# Side-chain substitutions in a minibinder against a Sar1/Arf-family protein

The target is a small GTP-binding protein of the Sar1/Arf family from Cyanidiaceae.

Target sequence: MGACFGKPSEAGTSARDASSTRRRGSRGDGGGGGGGGGGGRTNAHRPGQRIELLLLGLDGAGATTILYRLKLQKFIITVPTLGSVEETIRWGSEEILFHDLGGTDKLRPLWPMYQDGIQGVIYVVDAADRRLVDANRRELRRFYRAAVKLHDAPLLIFATKQDLSDAMTSEELQRELGLEEIPCRCYHVAGCSAVTGEGIHEGIDWIVGEIRRGGSRAASTLRK

Starting minibinder: QPDIDFDVSAFELESSEDADRLIEYLIRYFEDYMRNHNLSEEERFQLLRQLERLILEIDRRSQ

Co-folded model of the target and the binder:
């Protein structure tokens, strides 16, 4: 099962087929070539190395609130953050550095410039604001068009505001964002709430798990 | 720590199009600089933070 197809849910049915796009893992083997895009550091994860994640989303989507929920293990009200924030948390035996990048329209072109050394991408969507669906779809596509070093990395979508009754479902967001068209190794949509904390741990467990599986494969491919 | 000397106040930004063009130029300039220099991880992030600050300043001045 080397590939992941945006695992359908925590409920654990294998993403079998939905699995044919999961052969992307094999598509990313030797064909993708090493670090692509020049002399920066590798994006492959090695055991014992810190995991680095990009935390992206349109301004107001809740990315920073999720970050501080993870860091502080409680809900806080965050003010709009201009620019970027880095926070480190421990996750089991892993140390994770989150790069929380500013999500205003003037800052979004910077997102791909952070791609070096990143093992996974988290994209946060306000699932209760249907007016922004087209913008989210457009910005995801723009990012992945430029971030070619991340085509072999997992993508986690946090669908926030699941505490609101009219929030879009994971299935709706998968369709509306066109996630099957995104060039990533695999993806998962996790419904969550920064207010209750629901869904956040499960999402992070998923992306860390995918990164660790990819790192083990890459390490065994390198010659000793 | 590396820092590219650039003064936003030296520019007259007559329109939002002027600001956008300057921002696009700066992104290309910083990207090219980082490609052509052997920078540590910390140096690279410091330049990206500088670029971020410049973009925010240009945007603020252009209203």
């Amino acid at each position: 099962m080397g590939a992941c197809f945006g695992k359908p849910s925590e409920a654990g049915t294998s993403a079998r087929d939905a699995s044919s796009t999961r052969r992307r893992g094999s598509r990313g083997d030797g064909g993708g070539g090493g670090g692509g895009g020049g002399g920066g550091r590798t994006n492959a994860h090695r055991p014992g190395q810190r995991i680095e994640l990009l935390l992206l989303g349109l301004d107001g989507a809740g990315a920073t609130t999720i970050l501080y929920r993870l860091k502080l293990q409680k809900f806080i009200i965050t003010v709009p953050t201009l620019g970027s924030v880095e926070e480190t948390i421990r996750w089991g035996s892993e140390e994770i550095l989150f790069h929380d990048l500013g999500g205003t329209d003037k800052l979004r072109p910077l997102w791909p410039m952070y791609q070096d050394g990143i093992q996974g991408v988290i994209y946060v969507v306000d699932a209760a604001d249907r007016r922004l669906v087209d913008a989210n779809r457009r910005e995801l596509r723009r990012f992945y068009r430029a971030a070619v070093k991340l085509h072999d990395a997992p993508l986690l979508i946090f669908a926030t505001k699941q505490d609101l009754s009219d929030a879009m479902t994971s299935e709706e967001l998968q369709r509306e964002l066109g996630l099957e068209e995104i060039p990533c190794r695999c993806y998962h949509v996790a419904g969550c709430s920064a207010v209750t904390g629901e869904g956040i741990h499960e999402g992070i467990d998923w992306i860390v798990g995918e990164i660790r599986r990819g790192g083990s494969r890459a390490a065994s491919t390198l010659r000793k | 720590q590396p820092d590219i000397d650039f003064d936003v106040s030296a520019f007259e930004l007559e329109s939002s199009e002027d600001a956008d063009r300057l921002i696009e130029y700066l992104i290309r300039y910083f990207e090219d600089y980082m490609r052509n220099h052997n920078l540590s991880e910390e140096e690279r992030f410091q330049l990206l933070r500088q670029l971020e600050r410049l973009i925010l300043e240009i945007d603020r001045r252009s209203q």

All structures and outcomes here are predictions from a structural model and have not been tested experimentally.

## 1. Leu51 and Asp59

The first candidate changes leucine 51 to asparagine and aspartate 59 to lysine, both in the binder's second helix. Leu51 rests against the target's Leu110 and Met113, and Asp59 against its Lys106.

The modelled interface deteriorates sharply, so the starting design remains the incumbent, the best so far. No reliable pose emerges. A polar amide on a hydrophobic patch and a lysine facing another lysine are both plausible causes.

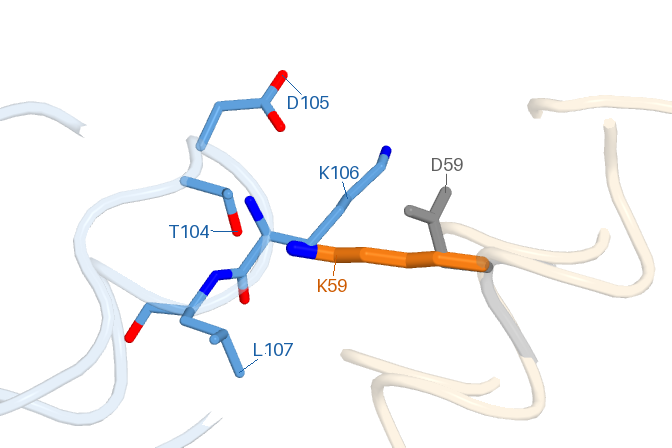
Aspartate 59 to lysine, overlaid on the earlier pose near target Lys106 and Leu107, with the old side chain gray, the new one orange and target residues blue. The close-ups each come from a single predicted structure, whose polar contacts are dashed; the text counts only contacts that most of the models share.

## 2. Glu31 and Met34

In the first helix, glutamate 31 becomes arginine and methionine 34 becomes isoleucine. Glu31 lies against the target's Met113, which Met34 only grazes.

This candidate is predicted to bind better and becomes the incumbent. The pose shifts, and both new side chains merely brush Met113. These contacts do not explain the gain, and neither substitution can be credited alone.

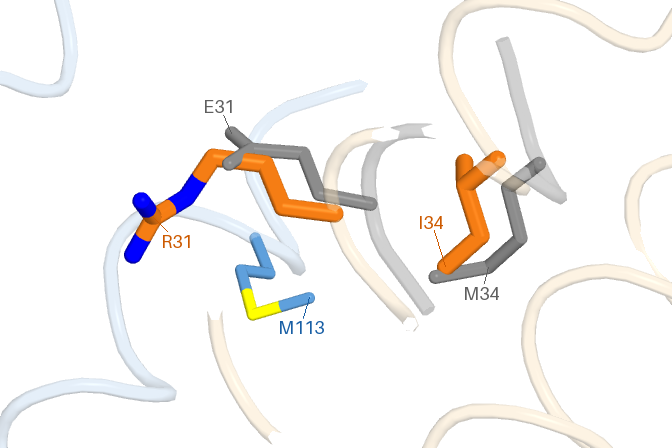
Glutamate 31 to arginine and methionine 34 to isoleucine, beside target Met113.

## 3. Glu41, Phe45 and Asp59

The second helix takes three substitutions: glutamate 41 to aspartate, phenylalanine 45 to isoleucine and aspartate 59 to lysine. Glu41 forms a salt bridge with the target's Arg41 but also sits near the target's negative Glu52. Phe45 contacts target His99 and Tyr114, and Asp59 meets Lys106.

Predicted affinity falls steeply, and the model cannot place the binder with confidence. Losing the aromatic ring may matter, although the lysine shared with candidate 1 is also suspect.

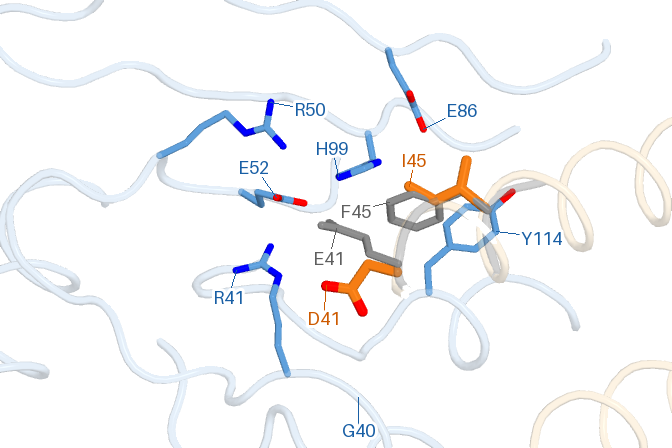
Phenylalanine 45 to isoleucine and glutamate 41 to aspartate, overlaid on the earlier pose near target Arg41, Glu52, His99 and Tyr114.

## 4. Glu52 and Ile55

Next the binder's glutamate 52 becomes serine and isoleucine 55 becomes arginine. Glu52 lies against target Gly83 and Ser84, hydrogen bonding to the serine's backbone and side chain. Ile55 contacts target Lys106, Leu107 and Leu110.

The pair is predicted to be strongly deleterious. No dependable pose remains. Serine is probably too short to replace glutamate, while arginine brings charge to two leucines and a lysine.

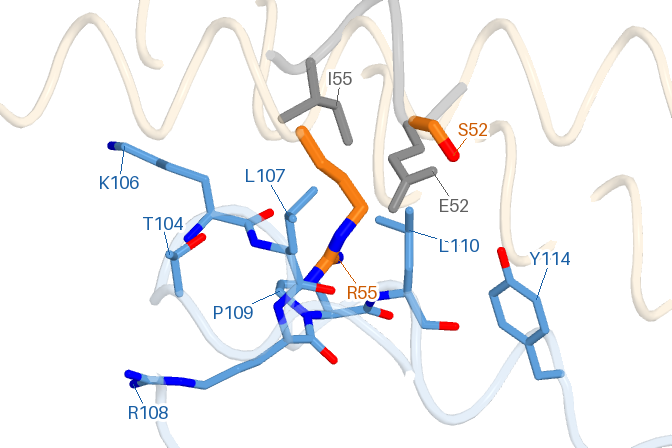
Glutamate 52 to serine and isoleucine 55 to arginine, overlaid on the earlier pose near target Lys106, Leu107, Leu110 and Tyr114.

## 5. Arg49 and Leu56

This candidate changes arginine 49 to asparagine and leucine 56 to aspartate. On the second helix, Arg49 pairs with the target's Glu86, while Leu56 touches its Leu82 and Leu107.

Binding is predicted to be much weaker, and the binder's placement becomes uncertain. Asparagine cannot form the salt bridge, and a carboxylate is costly to bury against leucines. Either could be responsible.

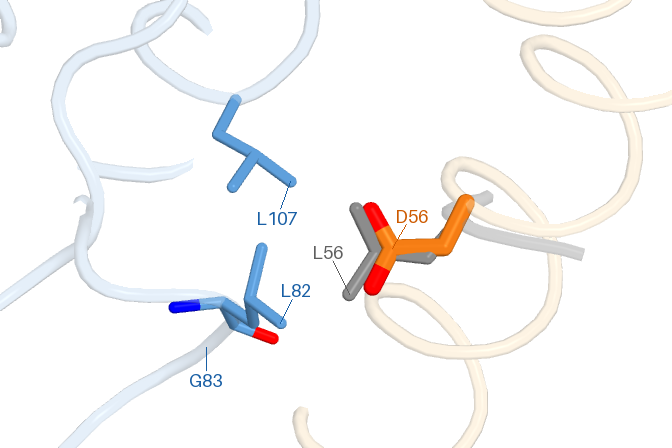
Leucine 56 to aspartate, near target Leu82, Gly83 and Leu107.

## 6. Glu41

Here the only substitution is glutamate 41 to glutamine, near the start of the second helix. The glutamate lies between opposite charges on the target, Arg41 and Glu52.

The modelled interface improves greatly, making this the incumbent. Gln41 hydrogen bonds to target Glu52 and the backbone of target Asp116. The pose shifts, and Leu56 leaves target Leu107. Glutamine keeps glutamate's reach but can donate hydrogen bonds, and turning repulsion into attraction apparently outweighs the lost salt bridge.

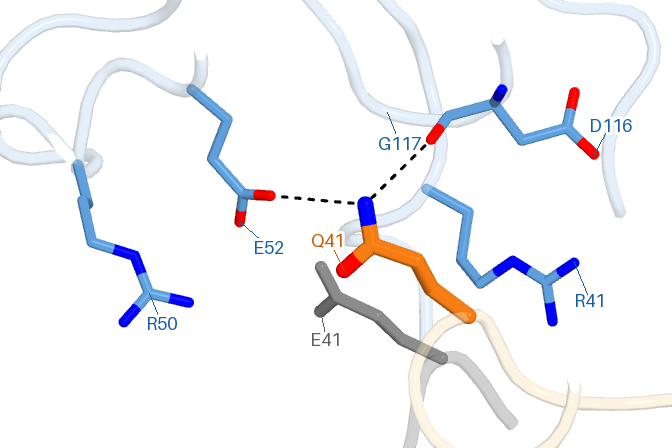
Glutamate 41 to glutamine, among target Arg41, Glu52, Asp116 and Gly117.

## 7. Glu52

The binder's glutamate 52, hydrogen bonded to target Ser84, is changed to tryptophan.

The candidate is predicted to bind far worse. The ring touches target Gly83, Leu101, Gly102, Leu107, Leu110 and Tyr114, and hydrogen bonds to the tyrosine. However, the Ser84 bonds disappear, as does the bond from Gln41 to the target's Asp116 backbone. Broader contact seems a poor substitute for these specific polar interactions.

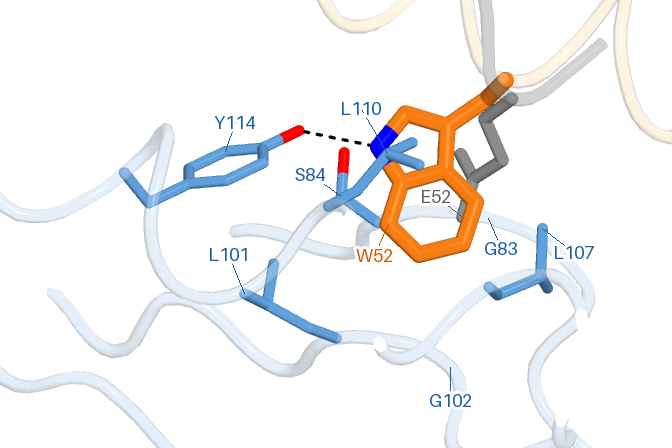
Glutamate 52 to tryptophan, surrounded by target Gly83, Ser84, Leu107, Leu110 and Tyr114.

## 8. Arg44 and Glu52

Arginine 44 becomes histidine and the binder's glutamate 52 becomes aspartate. Arg44, on the second helix, forms a salt bridge with target Asp116, while Glu52 engages target Gly83 and Ser84.

Predicted affinity falls. His44 hydrogen bonds to Asp116 and the backbone of target Met113, and Phe45 gains contact with target Ile118. Asp52 keeps the Ser84 bonds and adds one to target Tyr114. The lost salt bridge or the shorter acid may account for the decline.

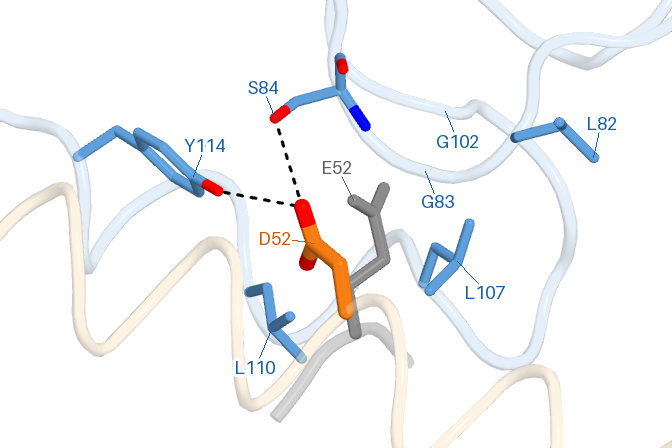
Glutamate 52 to aspartate, near target Gly83, Ser84 and Tyr114.

## 9. Ser40 and Ser62

The substitutions are serine 40 to threonine, in the loop between the helices, and serine 62 to glycine, at the end of the second helix. Neither serine contacts the target persistently.

The pair is predicted to be neutral, and the incumbent stays. Although the pose shifts, Thr40 only skims target Arg41 and Gly62 has no lasting partner, as expected of peripheral positions.

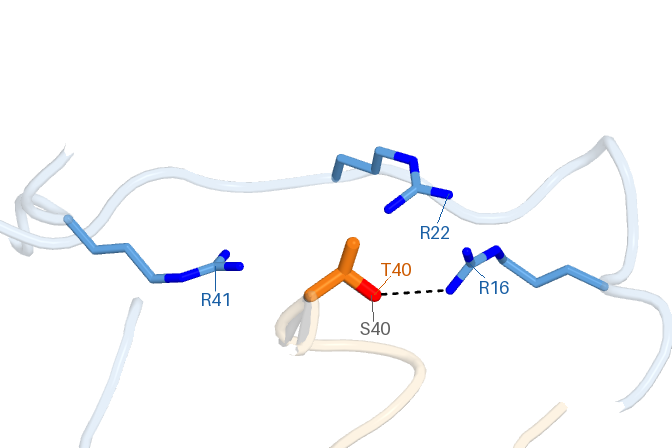
Serine 40 to threonine near target Arg16, Arg22 and Arg41, with the old binder overlaid on the new pose.

## 10. Ile23

In the first helix, isoleucine 23 becomes leucine. The isoleucine makes only light contact with target Lys106.

This candidate is predicted to bind more weakly. Leu23 actually sits more fully against Lys106, so the contacts offer no clear explanation. Even exchanging isomers can carry a cost.

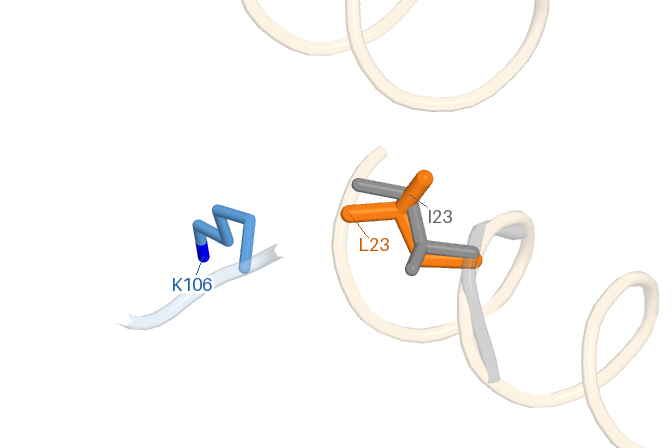
Isoleucine 23 to leucine beside target Lys106, with the old binder overlaid on the new pose.

## 11. Gln41

Changing glutamine 41 to asparagine shortens the side chain that links target Glu52 and the Asp116 backbone.

The modelled interface deteriorates. Asn41 loses both hydrogen bonds and just grazes target Asp116 and Gly117. Arg44 picks up a bond to the Asp116 backbone and Leu56 regains target Leu107, without making up the difference. The amide probably needs glutamine's extra methylene to reach its partners.

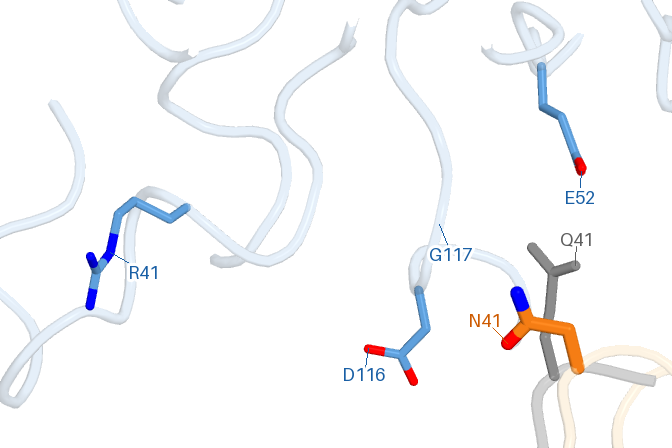
Glutamine 41 to asparagine, near target Glu52, Asp116 and Gly117.

## 12. Ile27 and Gln41

This candidate changes isoleucine 27 to arginine and glutamine 41 to arginine. Ile27, in the first helix, covers target Pro109 and Leu110. Gln41 bonds to target Glu52 and Asp116.

The combination is predicted to be deleterious. Arg27 retains the packing and hydrogen bonds to the backbone of target Lys106. The binder's Arg41 forms a salt bridge with target Glu52 and touches Gly117, but loses the Asp116 bond. That loss, or charge on a hydrophobic patch, may outweigh the additions.

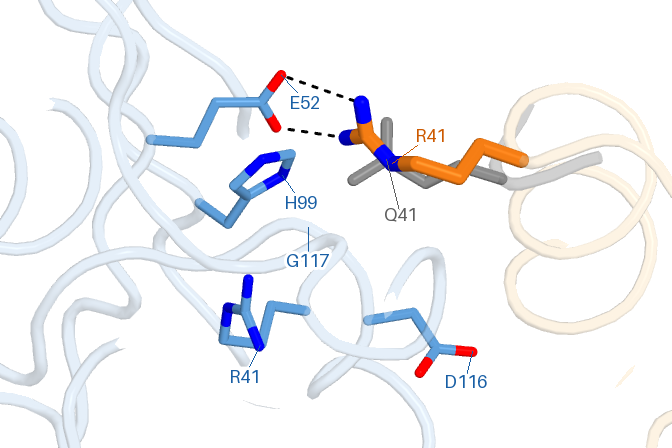
Glutamine 41 to arginine, near target Glu52, Asp116 and Gly117.

## 13. Leu39 and Gln41

Leucine 39 becomes alanine and glutamine 41 becomes valine. Leu39 is a loop residue with no regular target contact, whereas Gln41 bonds to target Glu52 and Asp116.

Binding is predicted to be worse. Val41 leans on target Arg41 and Asp116, but its side chain cannot hydrogen bond, which is the likely cost. Ala39 stays clear of the target, though an effect on the binder's fold is possible.

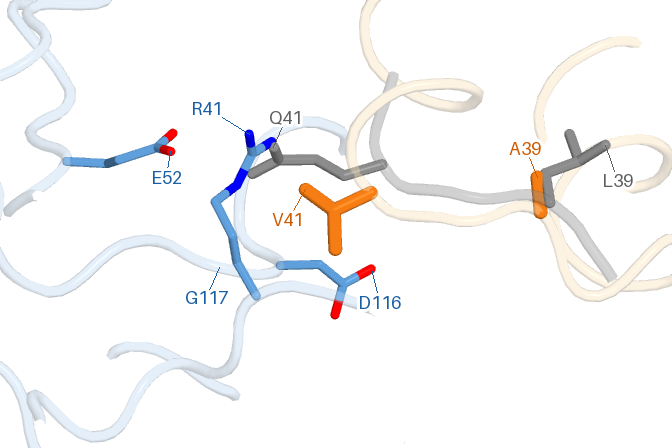
Glutamine 41 to valine and leucine 39 to alanine, with target Arg41, Glu52 and Asp116.

## 14. Glu52 and Leu56

The binder's glutamate 52 changes to arginine, and leucine 56 to glutamine. Glu52 bonds to target Ser84, and Leu56 now contacts target Leu82.

Predicted affinity falls a long way. Arg52 abandons Ser84 for target Val85, Leu110 and the Leu101 backbone, while Gln56 moves to Leu107. Elsewhere, Ile27 loses Leu110, and Arg44 takes over the Asp116 backbone bond from Gln41. As with tryptophan, a large residue at position 52 may disturb the wider interface.

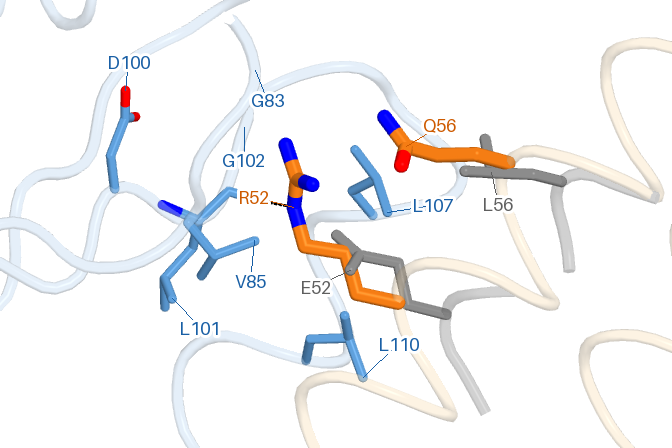
Glutamate 52 to arginine and leucine 56 to glutamine, near target Val85, Leu101, Leu107 and Leu110.

## 15. Gln41, Leu48 and Asp59

The substitutions are glutamine 41 to arginine, leucine 48 to methionine and aspartate 59 to glycine. On the target, Gln41 bonds to Glu52 and Asp116, Leu48 nestles against Met113 and Tyr114, and Asp59 touches Lys106.

The candidate is predicted to bind much more weakly. The new arginine engages target Glu52 and the Asp116 backbone but approaches the target's positive Arg50. Met48 keeps leucine's partners, while Gly59 loses Lys106. Charge repulsion, the lost contact and glycine's poor helix propensity could all contribute.

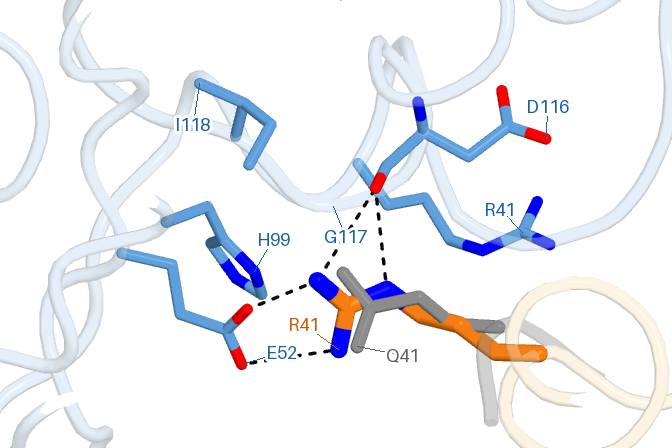
Glutamine 41 to arginine, among target Arg41, Glu52, His99 and Asp116.

## 16. Leu51 and Arg53

Leucine 51 becomes arginine and arginine 53 becomes isoleucine. Leu51 sits against target Leu110, whereas Arg53, on the same helix, has no consistent target partner.

The modelled interface deteriorates severely, leaving no trustworthy pose. Together with candidate 1, this suggests that position 51 needs a hydrophobic side chain, although neither candidate changes it alone.

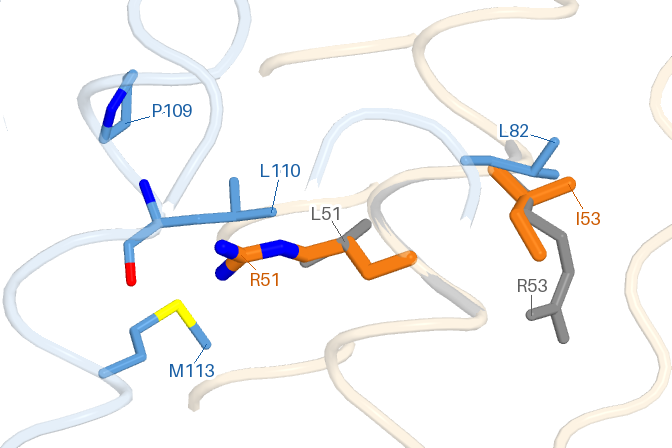
Leucine 51 to arginine and arginine 53 to isoleucine, overlaid on the earlier pose near target Leu82, Leu110 and Met113.

## 17. Ile34 and Phe45

This candidate changes isoleucine 34 to valine and phenylalanine 45 to tyrosine. Ile34 brushes target Met113, and Phe45 lies against target His99 and Tyr114.

The pair is predicted to be highly deleterious. Val34 loses its contact, while Tyr45 keeps both partners. The binder's Glu52 and Leu56 gain contacts with target Tyr114 and Leu107 respectively, but Gln41 loses both hydrogen bonds. The added hydroxyl, one helical turn from Gln41, may disrupt that polar site.

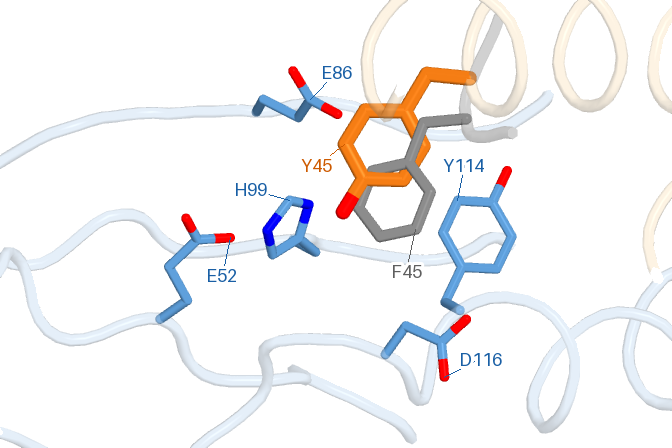
Phenylalanine 45 to tyrosine, near target Glu52, His99, Tyr114 and Asp116.

## 18. Phe11, Ser16 and Arg44

Here phenylalanine 11 becomes tyrosine, serine 16 becomes alanine and arginine 44 becomes lysine. Phe11, in a loop, and Ser16, in the first helix, make no sustained target contact. Arg44 forms a salt bridge with target Asp116.

The candidate is predicted to bind more tightly and replaces the incumbent. Lys44 preserves the salt bridge despite lying near target Lys149, and Gln41 now also packs against Asp116. Tyr11 and Ala16 remain off the interface. Lysine may leave Gln41 more room, or alanine may stabilize its helix, but the effects cannot be separated.

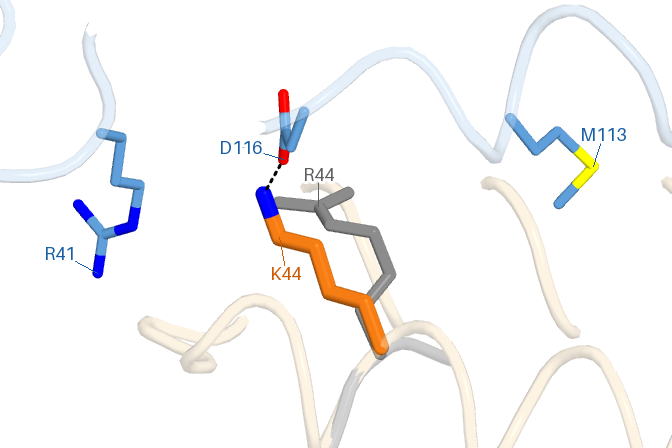
Arginine 44 to lysine, near target Arg41, Met113 and Asp116.

## What the predictions favor

Candidate 18 is the best overall and is predicted to bind far better than the starting design, with a confidently modelled interface. It carries Tyr11, Ala16, Arg31, Ile34, Gln41 and Lys44.

Final minibinder: QPDIDFDVSAYELESAEDADRLIEYLIRYFRDYIRNHNLSQEEKFQLLRQLERLILEIDRRSQ

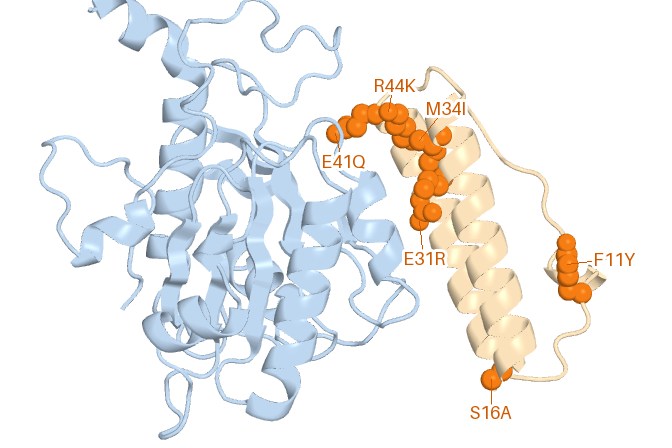
The final complex, with the target pale blue, the binder pale orange and side chains that differ from the start as orange spheres.

The predictions favor a hydrophobic center. The binder's Ile27, Leu48, Leu51 and Ile55 together cover target Leu107, Pro109, Leu110, Met113 and Tyr114, with Phe45 against His99 and Tyr114. Most evidence here comes from combined substitutions, so individual requirements remain tentative.

Around this center, polar groups need the right length and charge. The clearest preference is for glutamine at binder position 41, reaching target Glu52 and the Asp116 backbone. Glutamate at binder position 52 suits target Ser84. Salt bridges from Lys44 to target Asp116, Arg49 to target Glu86 and Asp20 to target Lys106 complete the rim.

The modelled results argue against an acid or a shorter amide at binder position 41, bulky residues at 52 and leucine at 23. Less directly, they discourage polar or charged replacements at 51, 55 and 56, replacing Phe45, and lysine or glycine at 59. Extra contacts appear to be worth little when they displace the hydrogen bonds at positions 41 and 52.